# Nanobody mutants against a DUF503 domain-containing protein

The nanobody covers a helix, a short loop and the following strand of its target, a DUF503 domain-containing protein from Actinomycetota. This surface mixes charged side chains with small or hydrophobic ones.

Target sequence: MTRQAVAAVGCPVVAESRRGWRRHPASPRRGQRAYSPAPESTNDRRERFNGDVATGFIGIYSFELLFPESHSLKEKRMHLRSVKAQLTRRVACSIAEVDHHEVWQRTRLTLACVTREAGEAHRLLDEAERWLAGQDFDLIAHERDLVTLDD

Starting nanobody: QVQLQESGGGLVQPGGSLRLSCAASGFTISLGAMGWFRQAPGKEREFVAASLGAAGITNYADSVKGRFTISTDNAKNTVYLQMNSLNSGDTAVYYCAASERIRREMTKPEDYDYWGQGTQVTVSS

Computed backbone of the complex, before any changes:
Amino acid sequence: MTRQAVAAVGCPVVAESRRGWRRHPASPRRGQRAYSPAPESTNDRRERFNGDVATGFIGIYSFELLFPESHSLKEKRMHLRSVKAQLTRRVACSIAEVDHHEVWQRTRLTLACVTREAGEAHRLLDEAERWLAGQDFDLIAHERDLVTLDD
Amino acid sequence: QVQLQESGGGLVQPGGSLRLSCAASGFTISLGAMGWFRQAPGKEREFVAASLGAAGITNYADSVKGRFTISTDNAKNTVYLQMNSLNSGDTAVYYCAASERIRREMTKPEDYDYWGQGTQVTVSS
């Protein structure tokens, strides 16, 4: 079942040590992170790596839009440009088309926003959804997540 | 298989209150649109209220604004319709509906793909 074997190359290396100064990339293996386990180098570790430093939150919202009146990629791109401009203005996010690039009437967009507090991220994602749900196109297949470096 | 199961209907006197529930299975209510419609004998099915997505967006028919409140409990995957100040014009079979698409309004039966069996609400003195 392991499918995923991905991957290969470099795998072992990437997993183990990126962390001297960094928090683990989100994983329940917190105990992980190469776990700080290098006791012999603990003398050089600075307190800046402990859990007292806030690292903020990233709100992620991924969704698809259907534009039933679009009859070309050019028309879809005009809609996409407008949607991206409006969302960037309203929620101060980074946003990109991540799938369905060659489909005239469908797109998948993912946006992300960085905030100090989790509640702020939720409010920004709610604002994005609210604006999208008020438009003449269809919002479908949406999902959201909230992540932090401590995950 | 999406299934919607309404409950909570019954007989109530004018001015009274009633709360309808719609339990969904096979459909996550925060990922689409949930609506309430009603149909009185001899009339067409009419829009009552909708809850769209996860951001707290709601719409109401003018005839029920201020008296009815739609709400959701995502942990129970259930949508509710609290009906207050009921009058005889509210007598109808109430239907729960769901759609995987969200767009402005969502007030027509054609906007919804899944329907419950309905629950009767009767307001009489």

Numbering is sequential along each chain, without an antibody scheme. Structures and binding changes alike are computed, with no measurement to confirm them. Every mutation is in the binder, and each mutant is compared with the parent, the best design so far.

## I102V + R103T

For I102V + R103T, predicted binding strength shrinks sharply. In the parent's CDR3, I102 rests against target A133 and L139 and pairs backbones with L139, while R103 forms a salt bridge with target D138. Valine is shorter and threonine uncharged, so either could loosen the grip. The model cannot place the mutant reliably.

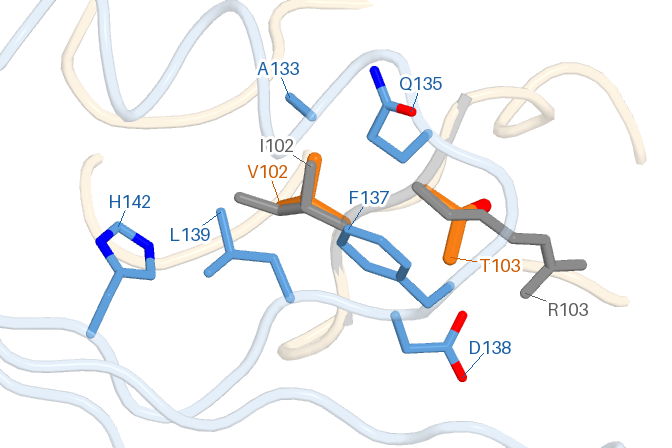
I102V + R103T overlaid on the parent's pose near target A133, D138 and L139, with old side chains gray, new ones orange and target residues blue. Only one of the repeated predictions is pictured each time, with dashes for its possible hydrogen bonds; only those that persist from model to model count as bonds in the text.

## R101K + T107S

Consider R101K + T107S: predicted affinity is raised. Binder R101 lies against target D138 and I140, whereas lysine meets target L66 and I140 in a shifted pose. Its slimmer chain may suit these hydrophobic residues. Position 107 makes no stable contact before or after, though its contribution cannot be excluded. The parent now carries both mutations.

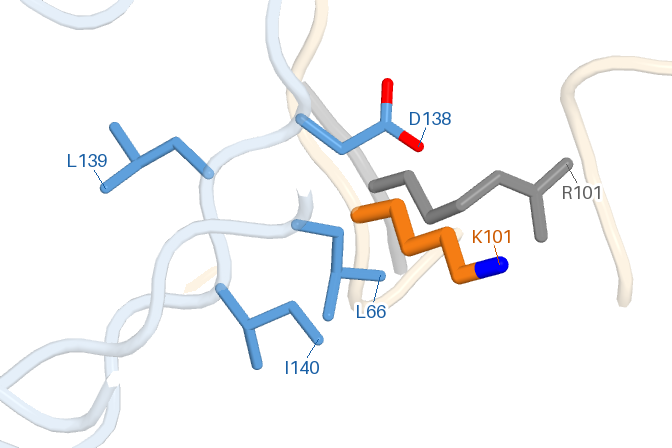
R101K beside target L66, D138, L139 and I140.

## I57D + R103Y

The I57D + R103Y mutant is dropped, as it is predicted to bind far worse. In CDR2, I57 leans on target R130. Aspartate could in principle pair with that arginine but gives up hydrophobic surface, and tyrosine cannot replace the salt bridge from R103 to target D138. No dependable pose emerges.

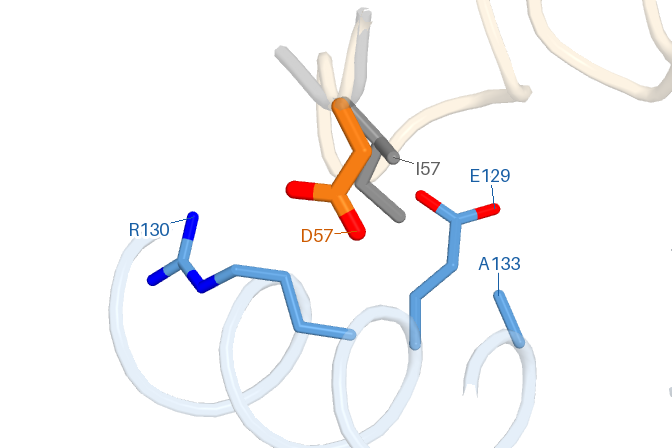
I57D overlaid on the parent's pose near target E129, R130 and A133.

## A55G + I57G

The modelled interface for A55G + I57G is likely far worse than the parent's. Binder A55 touches target D126 and E129 and hydrogen-bonds through its backbone to E129 and R130, with I57 also covering R130. Two glycines remove side-chain surface and add flexibility, which may explain why CDR2 no longer supports a clear binding position.

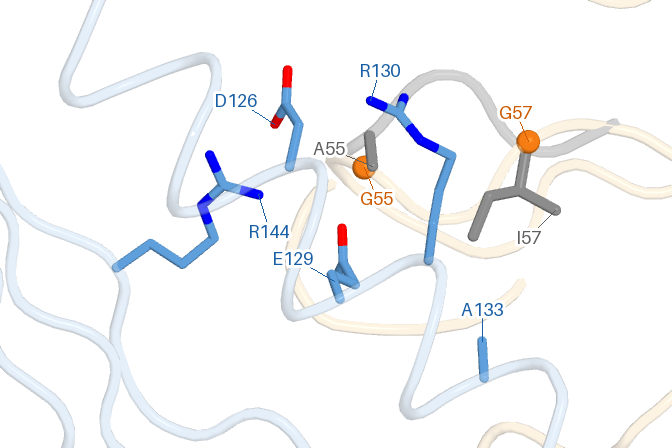
A55G + I57G overlaid on the parent's pose near target D126, E129 and R130.

## L31F + R104Y

For L31F + R104Y, expected binding strength falls steeply. L31 in CDR1 sits against target A141 and H142. Binder R104 hydrogen-bonds to the backbone of target A133 and G134 and forms a salt bridge with D136. The mutations add aromatic bulk and remove that charge, and the resulting placement is too uncertain to tell which matters more.

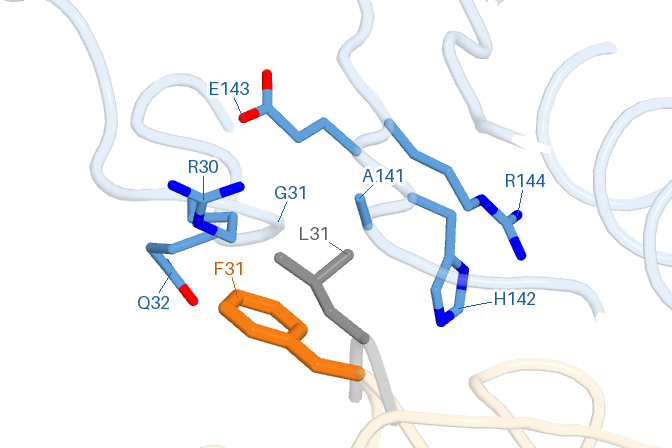
L31F near target A141, H142, E143 and R144.

## A55R + R103Y

With A55R + R103Y, predicted affinity is greatly lowered. Arginine might reach target D126 or E129, but it is much larger than alanine and could crowd the helix near target R130. Binder position 103 again loses its charge opposite target D138. Without a credible pose, these effects cannot be separated.

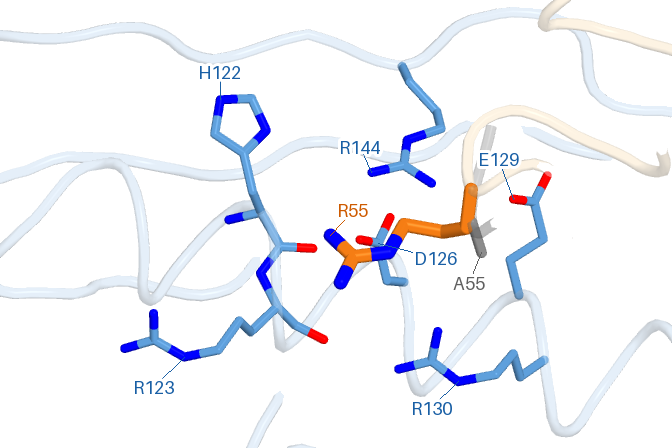
A55R overlaid on the parent's pose near target D126, E129 and R130.

## L31R

The L31R mutant is set aside, with weaker predicted binding. Leucine's packing against target A141 and H142 gives way to a backbone hydrogen bond to H142. The pose shifts and binder R103 gains a hydrogen bond to the backbone of target D136, apparently without compensating. This single mutation suggests that leucine suits the strand better than a long, charged side chain.

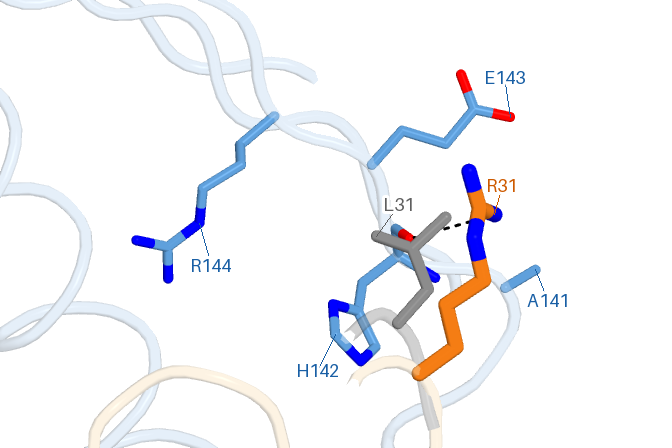
L31R beside target A141, H142 and E143.

## I102V + R104K

The computed interface for I102V + R104K is probably much poorer than the parent's. Valine keeps isoleucine's contacts with target A133 and L139. Lysine keeps the salt bridge to target D136 and adds contacts with Q135, though the hydrogen bond to G134 disappears. In the shifted pose, binder R103 also gains contacts. These changes do not explain so large a decline.

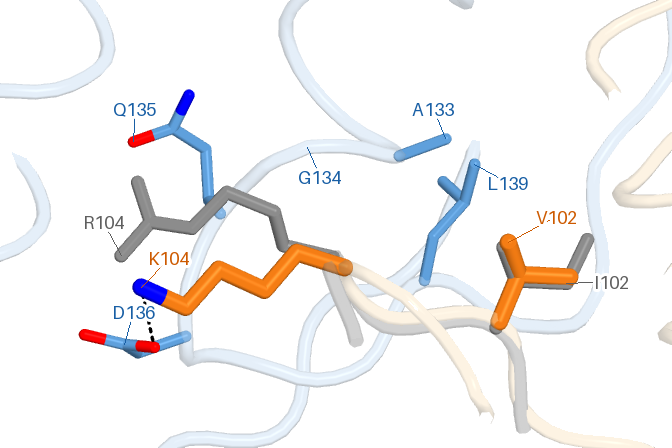
I102V + R104K near target A133, D136 and L139, with the parent overlaid on the new pose.

## K101I + E105G

For K101I + E105G, predicted binding strength grows. Binder position 101 trades target L66 for D138 and keeps I140, plausibly a good partner for isoleucine. Position 105 has no lasting contact either way, but glycine may let the loop adjust, so neither mutation earns sole credit. The pose shifts, and binder R104 loses its backbone pairing with target A133. Both mutations are carried forward.

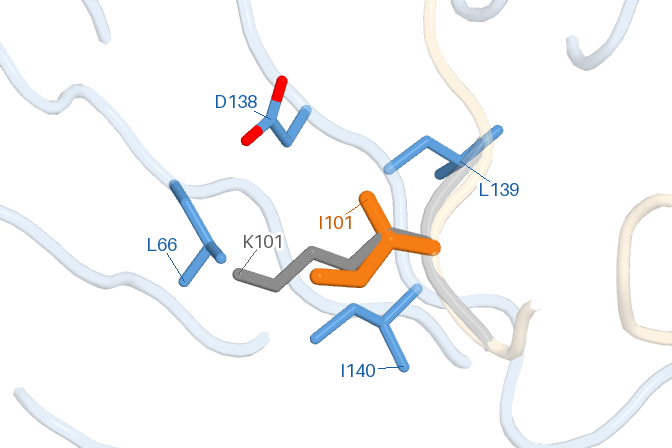
K101I beside target L66, D138 and I140.

## I101L + R104G

Under I101L + R104G, modelled affinity is strongly reduced. Leucine reshapes the side chain facing target D138 and I140. Glycine removes the arginine that touches target G134 and pairs with D136, chemically the more drastic change. Either could contribute, and the complex has no trustworthy pose.

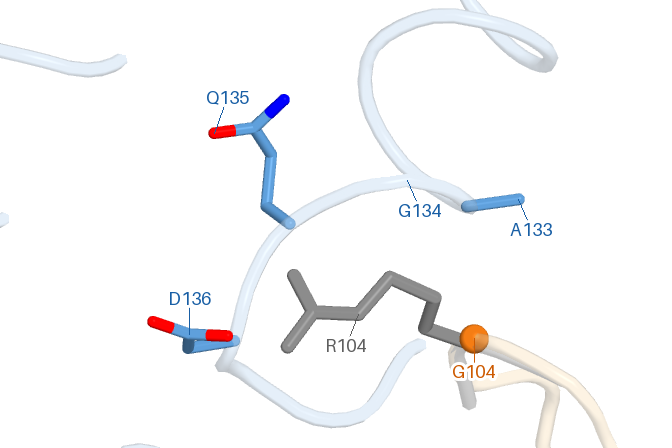
R104G overlaid on the parent's pose near target G134, Q135 and D136.

## L31M + R103T

The L31M + R103T mutant is discarded, being predicted to bind far more weakly. Binder L31 now lies along target A141, H142 and E143, and methionine is a more flexible hydrophobic substitute. Threonine removes the charge facing target D138. As with the earlier R103 replacements, the binder's placement becomes uncertain, suggesting that this salt bridge matters.

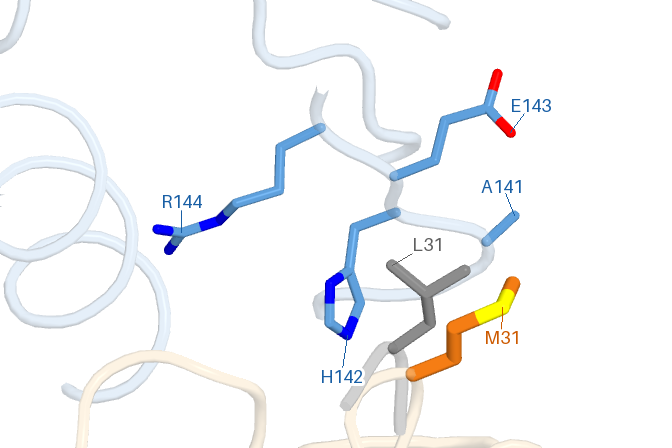
L31M near target A141, H142 and E143.

## L31R with I101 and G105 in the parent

The predicted interface for L31R is likely far worse than this parent's. Arginine again exchanges leucine's packing for a backbone hydrogen bond to target H142. As the pose shifts, binder I102 reaches target A133, but binder A54 and A55 lose packing against target R144 and R130, respectively. A CDR1 mutation thus appears to disturb CDR2 as well.

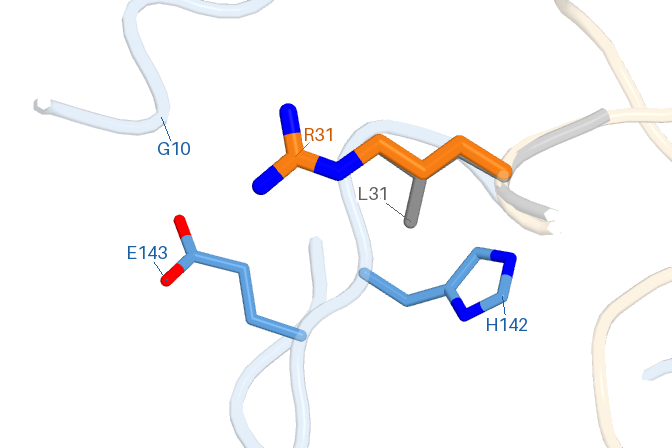
L31R near target H142 and E143, with the parent overlaid on the new pose.

## L31P + I102V

For L31P + I102V, computed binding strength drops heavily. Proline makes only a backbone hydrogen bond to target H142. Valine keeps target L139 and adds A133, and binder R104 regains its backbone pairing with A133. The shifted pose loses the same two CDR2 contacts as the preceding mutant, a possible shared cause.

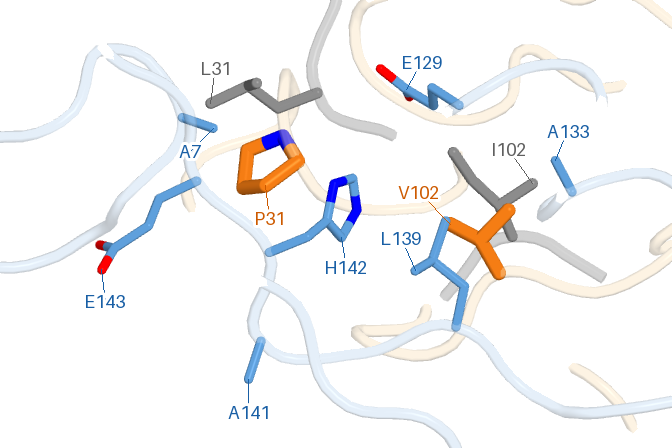
L31P + I102V near target A133, L139 and H142.

## L31S + G105Y

With L31S + G105Y, expected affinity is much lower. Small, polar serine gives up leucine's packing and hydrogen-bonds to target H142 through the backbone. Tyrosine finds no stable target contact. Binder I102 gains target H142, while binder A54 loses target R144. Lost packing may be responsible, as may a stiffer CDR3.

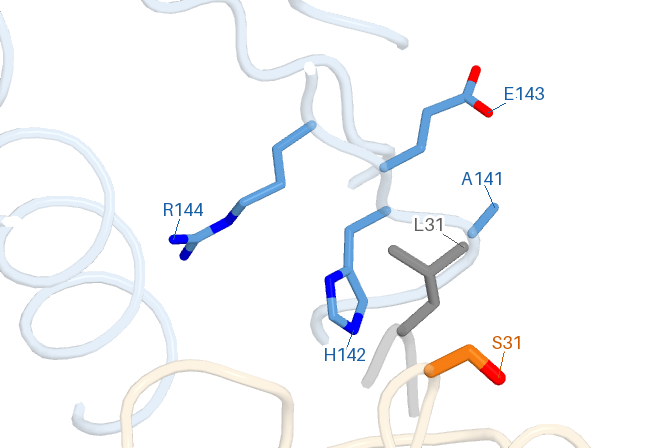
L31S near target A141, H142 and E143.

## I101L + I102T

The I101L + I102T mutant is not kept, with far weaker binding predicted. Leucine changes the branching beside target I140, and threonine puts a hydroxyl where isoleucine meets hydrophobic target L139. That could unsettle the backbone pairing with the strand, but no convincing pose is available to check.

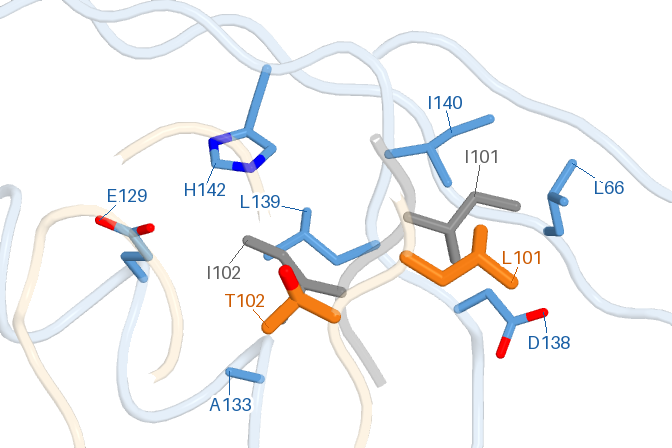
I101L + I102T near target D138, L139 and I140.

## L52Y

The modelled interface for L52Y is likely better than the parent's. In CDR2, L52 has no steady contact, whereas tyrosine reaches target A133, probably covering the small alanine with its ring. The pose shifts so that binder I102 also meets A133. Binder L31 loses packing against target A141 and H142, and binder A55 against target E129, so those contacts seem dispensable here. L52Y is kept.

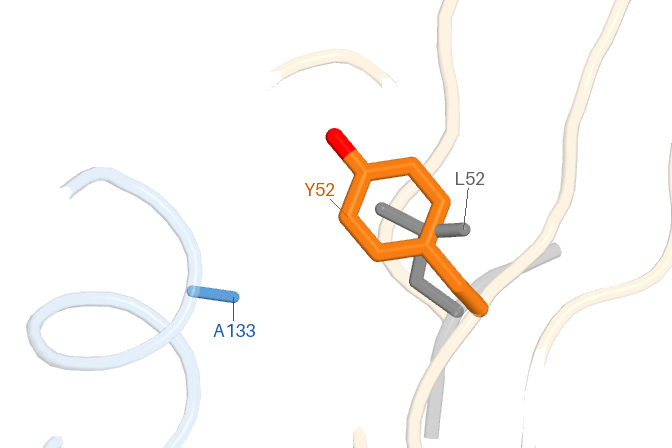
L52Y beside target A133.

## The resulting design

The best design is L52Y + R101I + E105G + T107S relative to the start. It is predicted to bind far better than the starting nanobody, with a confidently modelled interface.

Final sequence: QVQLQESGGGLVQPGGSLRLSCAASGFTISLGAMGWFRQAPGKEREFVAASYGAAGITNYADSVKGRFTISTDNAKNTVYLQMNSLNSGDTAVYYCAASEIIRRGMSKPEDYDYWGQGTQVTVSS

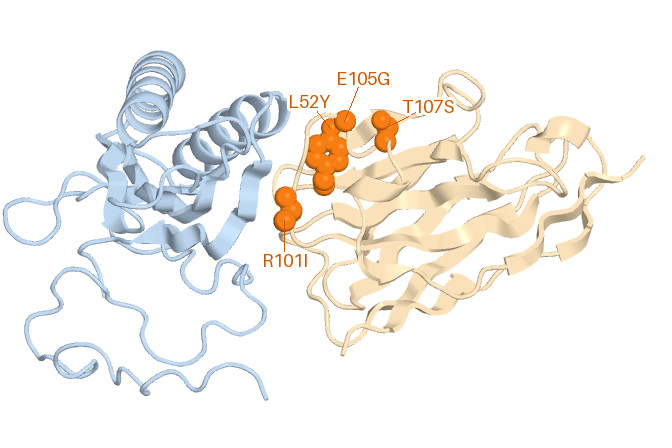
The final complex, with target pale blue, binder pale orange and side chains that differ from the start as orange spheres.

## What this target wants

On the target's strand and loop, the predictions favor hydrophobic CDR3 residues followed by positive charges. Binder I101 covers target D138 and I140, I102 covers A133 and pairs backbones with L139, and R103 and R104 form salt bridges with target D138 and D136, respectively. Every mutant altering binder positions 102 to 104 fares far worse, even with conservative substitutions, although each carries two mutations.

On the helix, the predictions favor tyrosine at binder position 52 over target A133, small A54 and A55 hydrogen-bonding through their backbones to target E129, and hydrophobic I57 against target R130. They also favor leucine at binder position 31, although it has no steady contact in the final pose.

The models argue against arginine at binder position 31 and, less directly, against removing either salt bridge, shrinking I102 or replacing both A55 and I57 with glycine.